Side-chain preferences of a nanobody designed against Alba

The target was Alba, a small DNA/RNA-binding protein. Its site comprised a helical surface with both hydrophobic and polar side chains, a neighbouring β-strand and the adjoining loops. All structures and binding effects described here were predicted by computation, and none was measured experimentally.

The target sequence was: MPEDNVIFVGNKPVMNYVLAAVTQFNEGAKEVTIKARGRAISRAVDTAEVVRHRFLTDVEIDRIQISTEELASEKGEKINVSSIEIFLKRPRAATD

The starting nanobody (VHH) sequence was: QWQLVESGGGLVQAGGSLRLSCTASGFTYRVPVMGWYRQTAGNEREWVAFIVGSGLTVYADSVKGRFTISRDNAKNTVYLQMNSLKPEDTAVYYCATLEREGRIVSDVDLYWGQGTPVTVSS

Folding the sequences together gives this model.
């Protein structure tokens, strides 16, 4: 079944998104996806790294996908933006 | 309407201790995560610690080993025990919680308390 624990990173402080991700893992999620576009990409990477290094050290990066998305500007123009999806996974005590 | 109320702040000498508490009221269910932030004049709020329902606790490097966060689920209250206080710990301390938005989350907001001032004199 597809996983649907997704956090869209915008312009809030990194810790907001970190807390959201940690909360989803704490509620039993095995995977959480962090998504961002354009300038928010750096914040998405920061979010993933803070989760892994400061909060949940057993969380791993499963994969990272980068792509180009076409959006409509306020003026009606088609614009292309970079996007990222960072797939975090928390292996359950599989070594138990 | 839910709210967060902090208490326990005050004036203390360096090396001393304070215990902050934050009680969540008006909730119909247990709040899944609570944390502490602090703010000095002219600066952004700085994360200090948080605790989730499972009991997981995490601390900022600047307070690790000196501060302890704990939770009393029956009272819907979180505590921050602050030991070995330094003048650099002087700030207004805010309790915060994350609004729960289901499994797909966009543009996360925090709910804040009013803050409780802590002054550590040298």
């Amino acid at each position: 079944m597809p996983e649907d624990n997704v956090i869209f990173v915008g312009n809030k402080p990194v810790m907001n998104y970190v807390l959201a991700a940690v909360t989803q893992f704490n509620e039993g999620a095995k995977e959480v996806t962090i998504k961002a576009r354009g300038r928010a990409i750096s914040r998405a990477v920061d979010t993933a790294e803070v989760v892994r290094h400061r909060f949940l050290t057993d969380v791993e990066i499963d994969r990272i996908q980068i792509s180009t998305e076409e959006l409509a500007s306020e003026k009606g123009e088609k614009i292309n933006v970079s996007s990222i999806e960072i797939f975090l996974k928390r292996p359950r005590a599989a070594t138990d | 309407q839910w709210q967060l109320v902090e208490s326990g702040g005050g004036l203390v000498q360096a090396g001393g201790s304070l215990r902050l508490s934050c009680t969540a009221s008006g909730f119909t269910y247990r709040v899944p995560v609570m944390g502490w932030y602090r703010q000095t004049a002219g600066n952004e709020r700085e994360w200090v610690a948080f605790i989730v329902g499972s009991g997981l606790t995490v601390y900022a490097d600047s307070v690790k080993g000196r501060f302890t966060i704990s939770r009393d689920n029956a009272k819907n209250t979180v505590y921050l025990q602050m030991n070995s206080l330094k003048p650099e710990d002087t700030a207004v301390y805010y309790c915060a919680t994350l609004e729960r938005e289901g499994r797909i989350v966009s543009d996360v907001d925090l709910y804040w308390g009013q803050g409780t001032p802590v002054t550590v004199s040298s």

Residues were numbered sequentially along each chain, not by an antibody scheme. All mutations were in the nanobody. Each mutant was built from, and compared with, the best design up to that point, called the reference.

V108P, in CDR3, was predicted to improve binding and became the reference. The valine had rested against Alba's Asn16, Tyr17 and Ala20, whereas proline kept only the Tyr17 contact and the backbone hydrogen bond to Asn16. Elsewhere, nanobody Phe50 reached target Met15 and the backbone of nanobody Tyr59 bonded to target Arg54, although framework Trp47 lost target Phe55. Proline restricts the backbone, so it may have helped by holding the loop in a suitable shape.

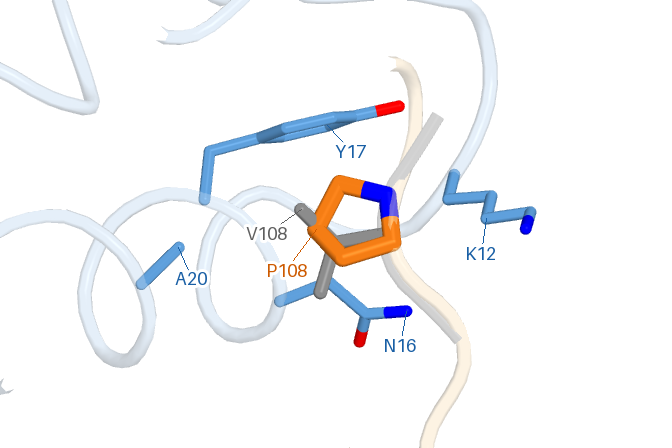
V108P beside target Lys12, Asn16, Tyr17 and Ala20, with the old side chain in gray, the new one in orange and target residues in blue. Each close-up shows one of several predicted models, with close polar atoms joined by dashes; the text counts only contacts that most of the models share.

The CDR3 charge reversal E101K left predicted binding about the same and was not kept. Neither side chain made a lasting contact with Alba, which probably explained the tolerance, although nanobody Ser54 and Asp107 lost hydrogen bonds to the target.

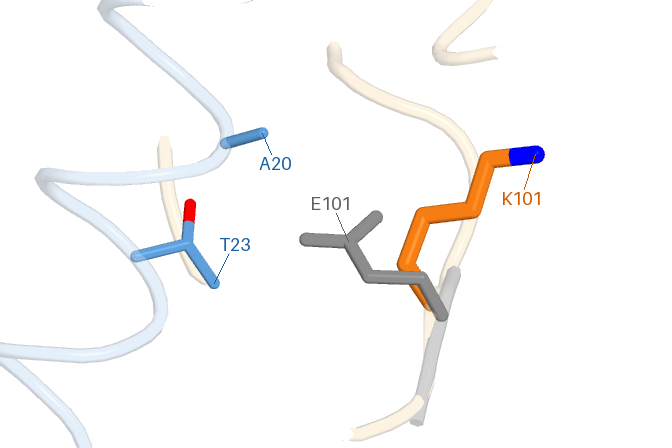
E101K with target Ala20 and Thr23.

P108K was predicted to destabilize the complex severely, so proline stayed. Whereas proline had sat against target Tyr17 and bonded through its backbone to Asn16, the mutant could not be placed reliably on Alba. A long, charged side chain may fit poorly here, near target Lys12, but no dependable contacts were available to support this.

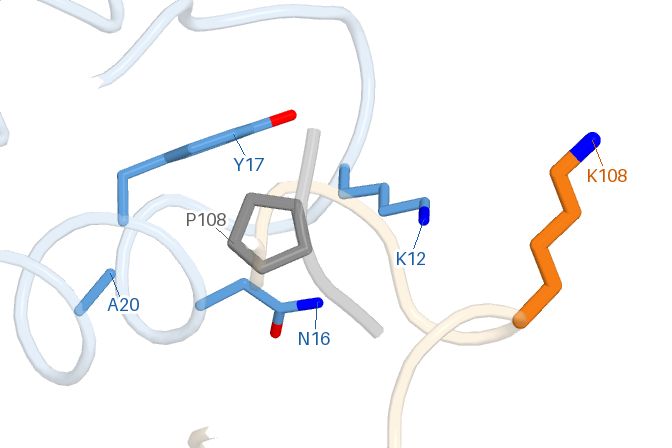
P108K laid onto the reference pose, with target Lys12, Asn16, Tyr17 and Ala20.

With V105K, in CDR3, predicted binding scarcely changed, and the reference stood. The valine's backbone had paired with that of target Val6 and Phe8, as in a β-sheet. Lysine held no stable contact, and nanobody Arg103 also lost its bond to Val6. New packing of nanobody Ile104 against target Ala20, Thr23 and Gln24 may have compensated.

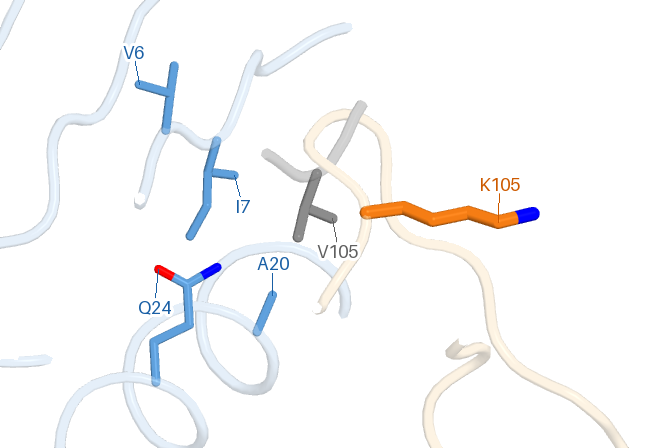
V105K with target Val6, Ile7, Ala20 and Gln24.

Y59S, in CDR2, was predicted neither to strengthen nor to weaken binding appreciably and was set aside. Both residues hydrogen-bonded to target Arg54 through the backbone, an interaction that apparently did not need the aromatic ring.

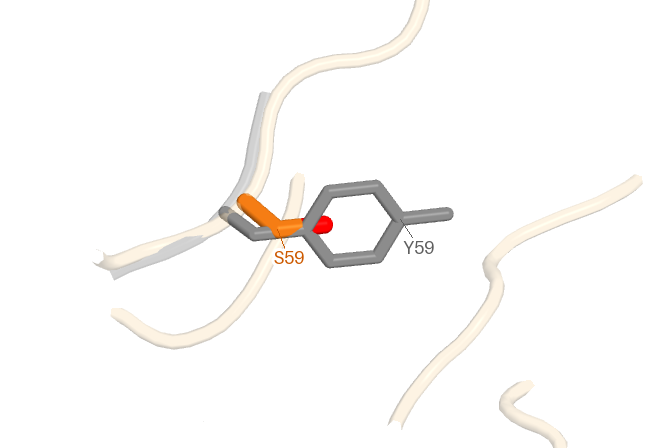
Y59S, with no target residue near enough to be drawn.

Together, V52F in CDR2 and L98Q in CDR3 were predicted to strengthen binding, and both were carried forward. Valine had touched target Asn26, while the larger phenylalanine spread across Alba's Leu19, Val22, Thr23 and Phe55, a mostly hydrophobic patch suited to an aromatic ring. At position 98, leucine's packing against target Leu19 and Ala20 gave way to hydrogen bonds from glutamine to the backbone of Asn16 and Ala20. Nanobody Arg30 also gained a salt bridge to target Glu27. Neither mutation was tested alone, so the credit could not be divided.

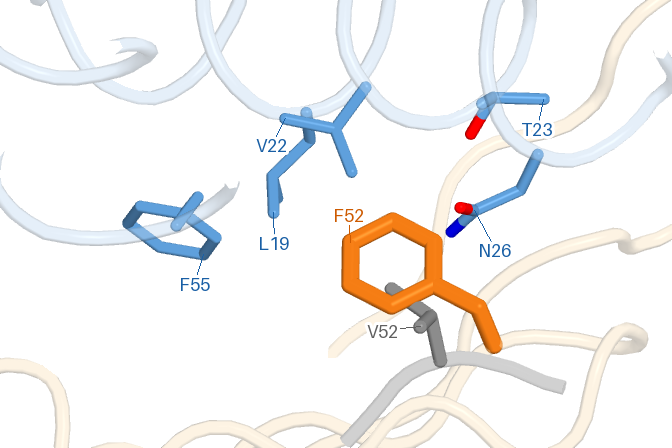
V52F with target Leu19, Val22, Thr23, Asn26 and Phe55.

The CDR3 mutation S106I made little difference to predicted binding and was not retained. Serine and isoleucine both lay against target Phe8, and the added hydrophobic bulk found no new partner.

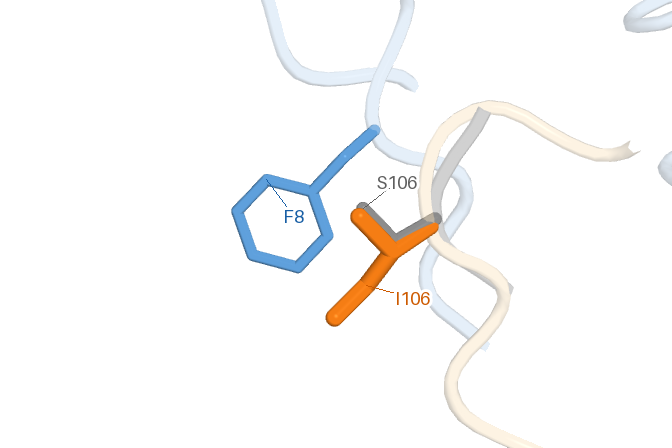
S106I with target Phe8.

Combining R100I and R103K in CDR3 left the predicted stability of the complex about level, and the reference was unchanged. Arg100 had contacted target Gln24 and formed a salt bridge with Glu27, whereas isoleucine only grazed target Ala20. Lysine at 103 shifted from target Asp4 to Asn5 but preserved the backbone bonds to Val6 and Gln24. The salt bridge seemed dispensable, unless the mutations offset each other.

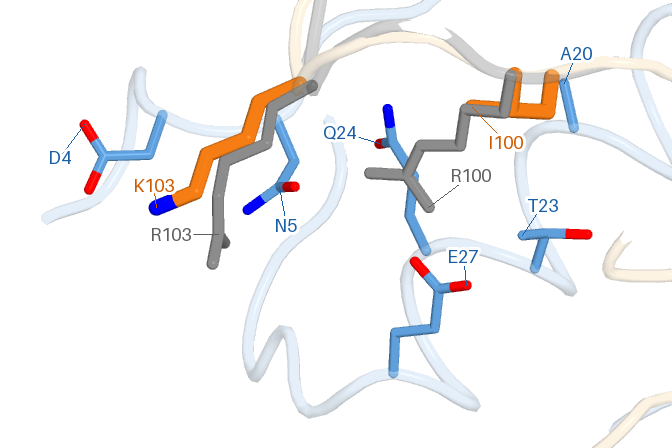
R103K and R100I with target Asp4, Asn5, Ala20, Thr23, Gln24 and Glu27.

L110W, in CDR3, was predicted to impair binding greatly and was rejected. Leucine had merely brushed target Asn16 and Leu19. Tryptophan pressed against both and hydrogen-bonded to Asn16, and the loop gained interactions with target Lys12. However, nanobody Asp107 lost its hydrogen bonds to target Phe8 and Tyr17, and nanobody Gln98 its bond to Ala20. The bulky indole probably displaced the loop, costing more than its own contacts supplied.

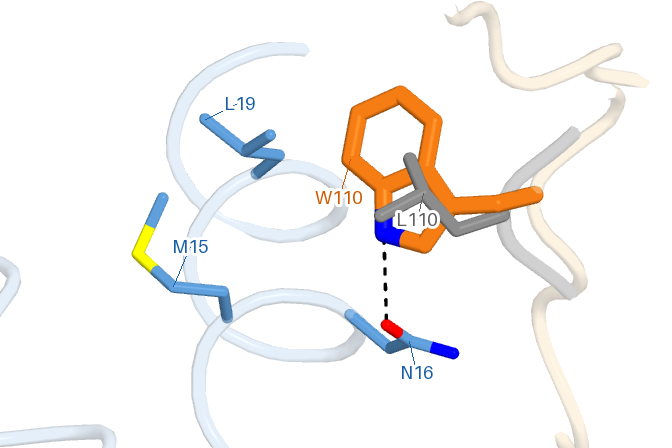
L110W with target Met15, Asn16 and Leu19.

On its own, R100I had no clear effect on predicted binding and was not adopted. Isoleucine settled against target Ala20 in place of arginine's contacts with Gln24 and Glu27, which supported the view that a salt bridge from this position was not essential.

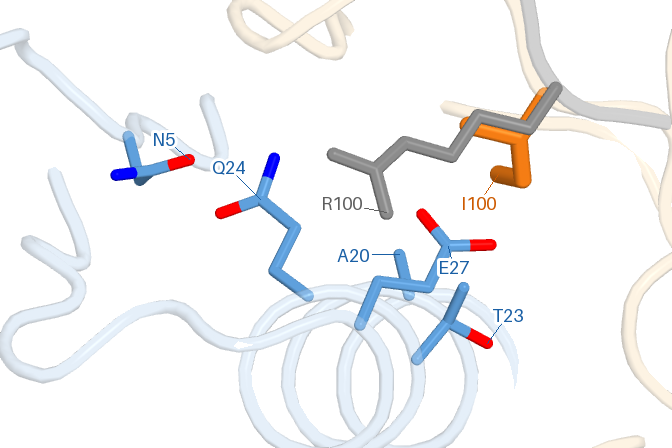
R100I with target Asn5, Ala20, Thr23, Gln24 and Glu27.

The L110T mutant was predicted to bind about as well as the reference, which remained in place. Threonine replaced leucine's glancing contacts with a hydrogen bond to target Asn16. Nanobody Gln98 again lost its bond to target Ala20, but nanobody Asp107 kept its interactions. By inference, the tryptophan penalty had more to do with bulk and the disturbance of Asp107.

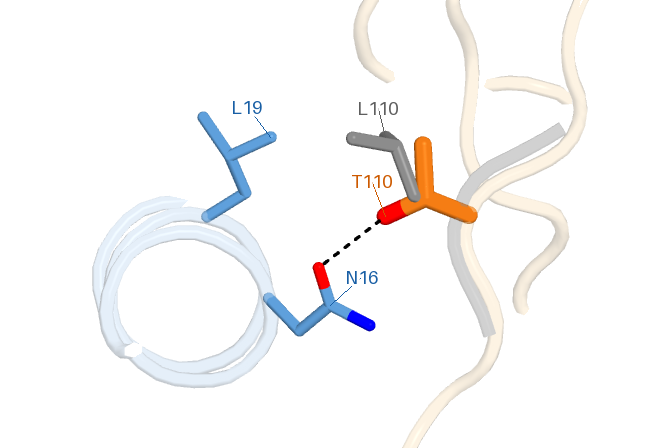
L110T with target Asn16 and Leu19.

V33Y in CDR1 and D107F in CDR3 were jointly predicted to weaken binding and were discarded. Tyrosine made fuller contact with target Leu19 than valine had. Asp107 had bonded through its backbone to target Phe8 and Lys12 and through its side chain to Tyr17, whereas phenylalanine only skimmed Phe8 and Lys12. Nanobody Gln98 and Arg103 also lost hydrogen bonds. Disruption of this polar network was a plausible cause, although either mutation could have contributed.

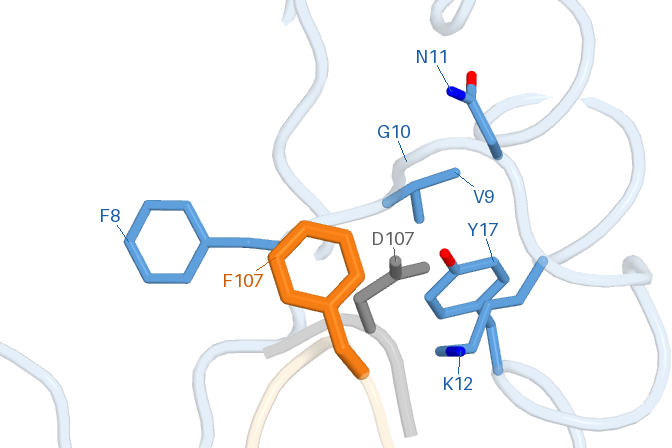
D107F with target Phe8, Val9, Gly10, Asn11, Lys12 and Tyr17.

R103S was predicted to be roughly neutral for binding and was not carried forward. Serine gave up arginine's contact with target Asp4, retained the backbone bonds to Val6 and Gln24, and added backbone pairing with Asn5. This position appeared to work mainly through its main chain.

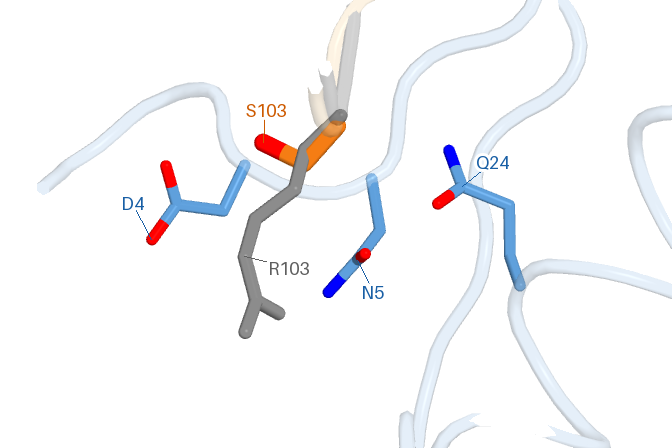
R103S with target Asp4, Asn5 and Gln24.

After R103P, predicted binding was again much the same, and arginine was retained. The contact with target Asp4 disappeared, but the backbone bonds to Val6 and Gln24 survived. Because proline has no amide hydrogen, these presumably involved its carbonyl oxygen.

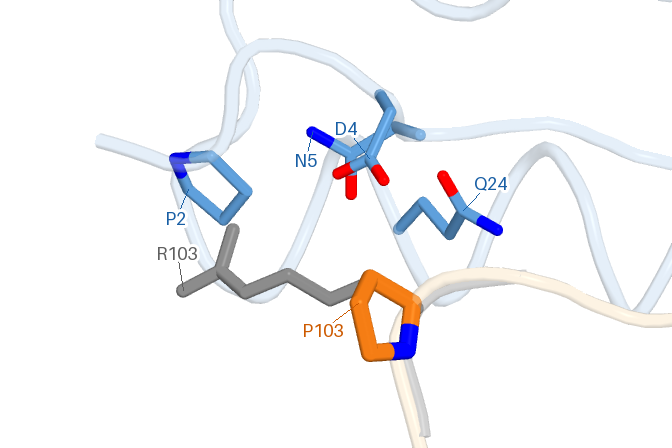
R103P with target Pro2, Asp4, Asn5 and Gln24.

G55S, in CDR2, was predicted to stabilize the complex and entered the reference. Neither glycine nor serine touched Alba consistently, so direct contacts did not explain the gain. Nearby, target Asn26 exchanged its contacts with nanobody Ser54 for a hydrogen bond to the backbone of nanobody Phe52, and the nanobody's Leu56 met Alba's Leu56. Replacing a flexible glycine may have favored a better-seated loop.

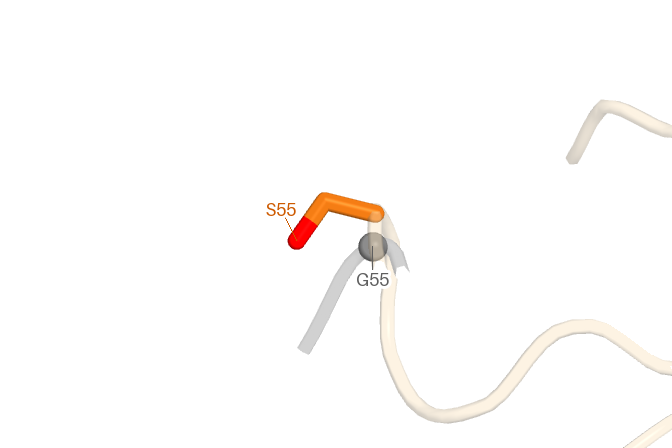
G55S, with no target residue near enough to be drawn.

The CDR3 pair R100S and I104N left predicted binding essentially unchanged and was not kept. Serine abandoned arginine's packing against target Ala20 and Thr23 and hardly reached Glu27. Asparagine traded isoleucine's contact with target Phe8 for hydrogen bonds to the backbone of Glu3 and Val6, while nanobody Tyr59 and Asp61 lost their links to target Arg54. These gains and losses may have balanced.

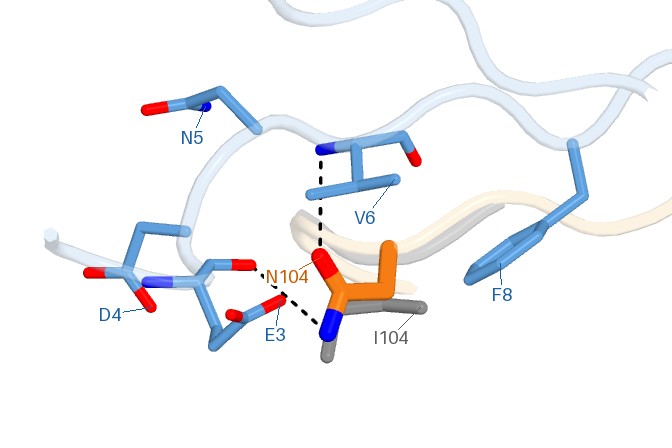
I104N with target Glu3, Asp4, Asn5, Val6 and Phe8.

The best design overall carried V52F, G55S, L98Q and V108P. It was predicted to bind far better than the starting nanobody, and its interface was modelled with confidence.

Its sequence was: QWQLVESGGGLVQAGGSLRLSCTASGFTYRVPVMGWYRQTAGNEREWVAFIFGSSLTVYADSVKGRFTISRDNAKNTVYLQMNSLKPEDTAVYYCATQEREGRIVSDPDLYWGQGTPVTVSS

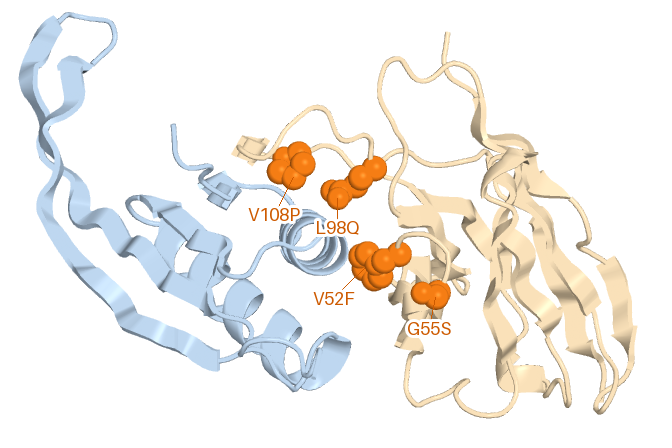
The whole final complex, with Alba in pale blue, the nanobody in pale orange and the side chains that differ from the start as orange spheres.

Overall, the predictions favored a binder that covered Alba's helical surface with hydrophobic side chains. Nanobody Trp47, Phe50, Phe52 and Val58 together engaged target Met15, Leu19, Val22 and Phe55. Phenylalanine at 52 was favored in combination with a hydrogen-bonding glutamine at 98, and serine was preferred to glycine at 55. Nanobody Arg30, Asp61 and Asp109 formed salt bridges with target Glu27, Arg54 and Lys12, respectively, though none of them was tested by mutation.

Along Alba's strand and beside its Tyr17, the predictions favored a CDR3 held largely by backbone hydrogen bonds, with proline at 108, probably aspartate at 107, and a side chain of modest size, such as leucine or threonine, at 110. Nanobody positions 59, 100, 101 and 103 to 106 tolerated the substitutions tried without benefiting from them. The changes to avoid were lysine at 108, tryptophan at 110, and tyrosine at 33 combined with phenylalanine at 107. Near this end of CDR3, preserving the loop's fit appeared to matter more for predicted binding than adding side-chain bulk.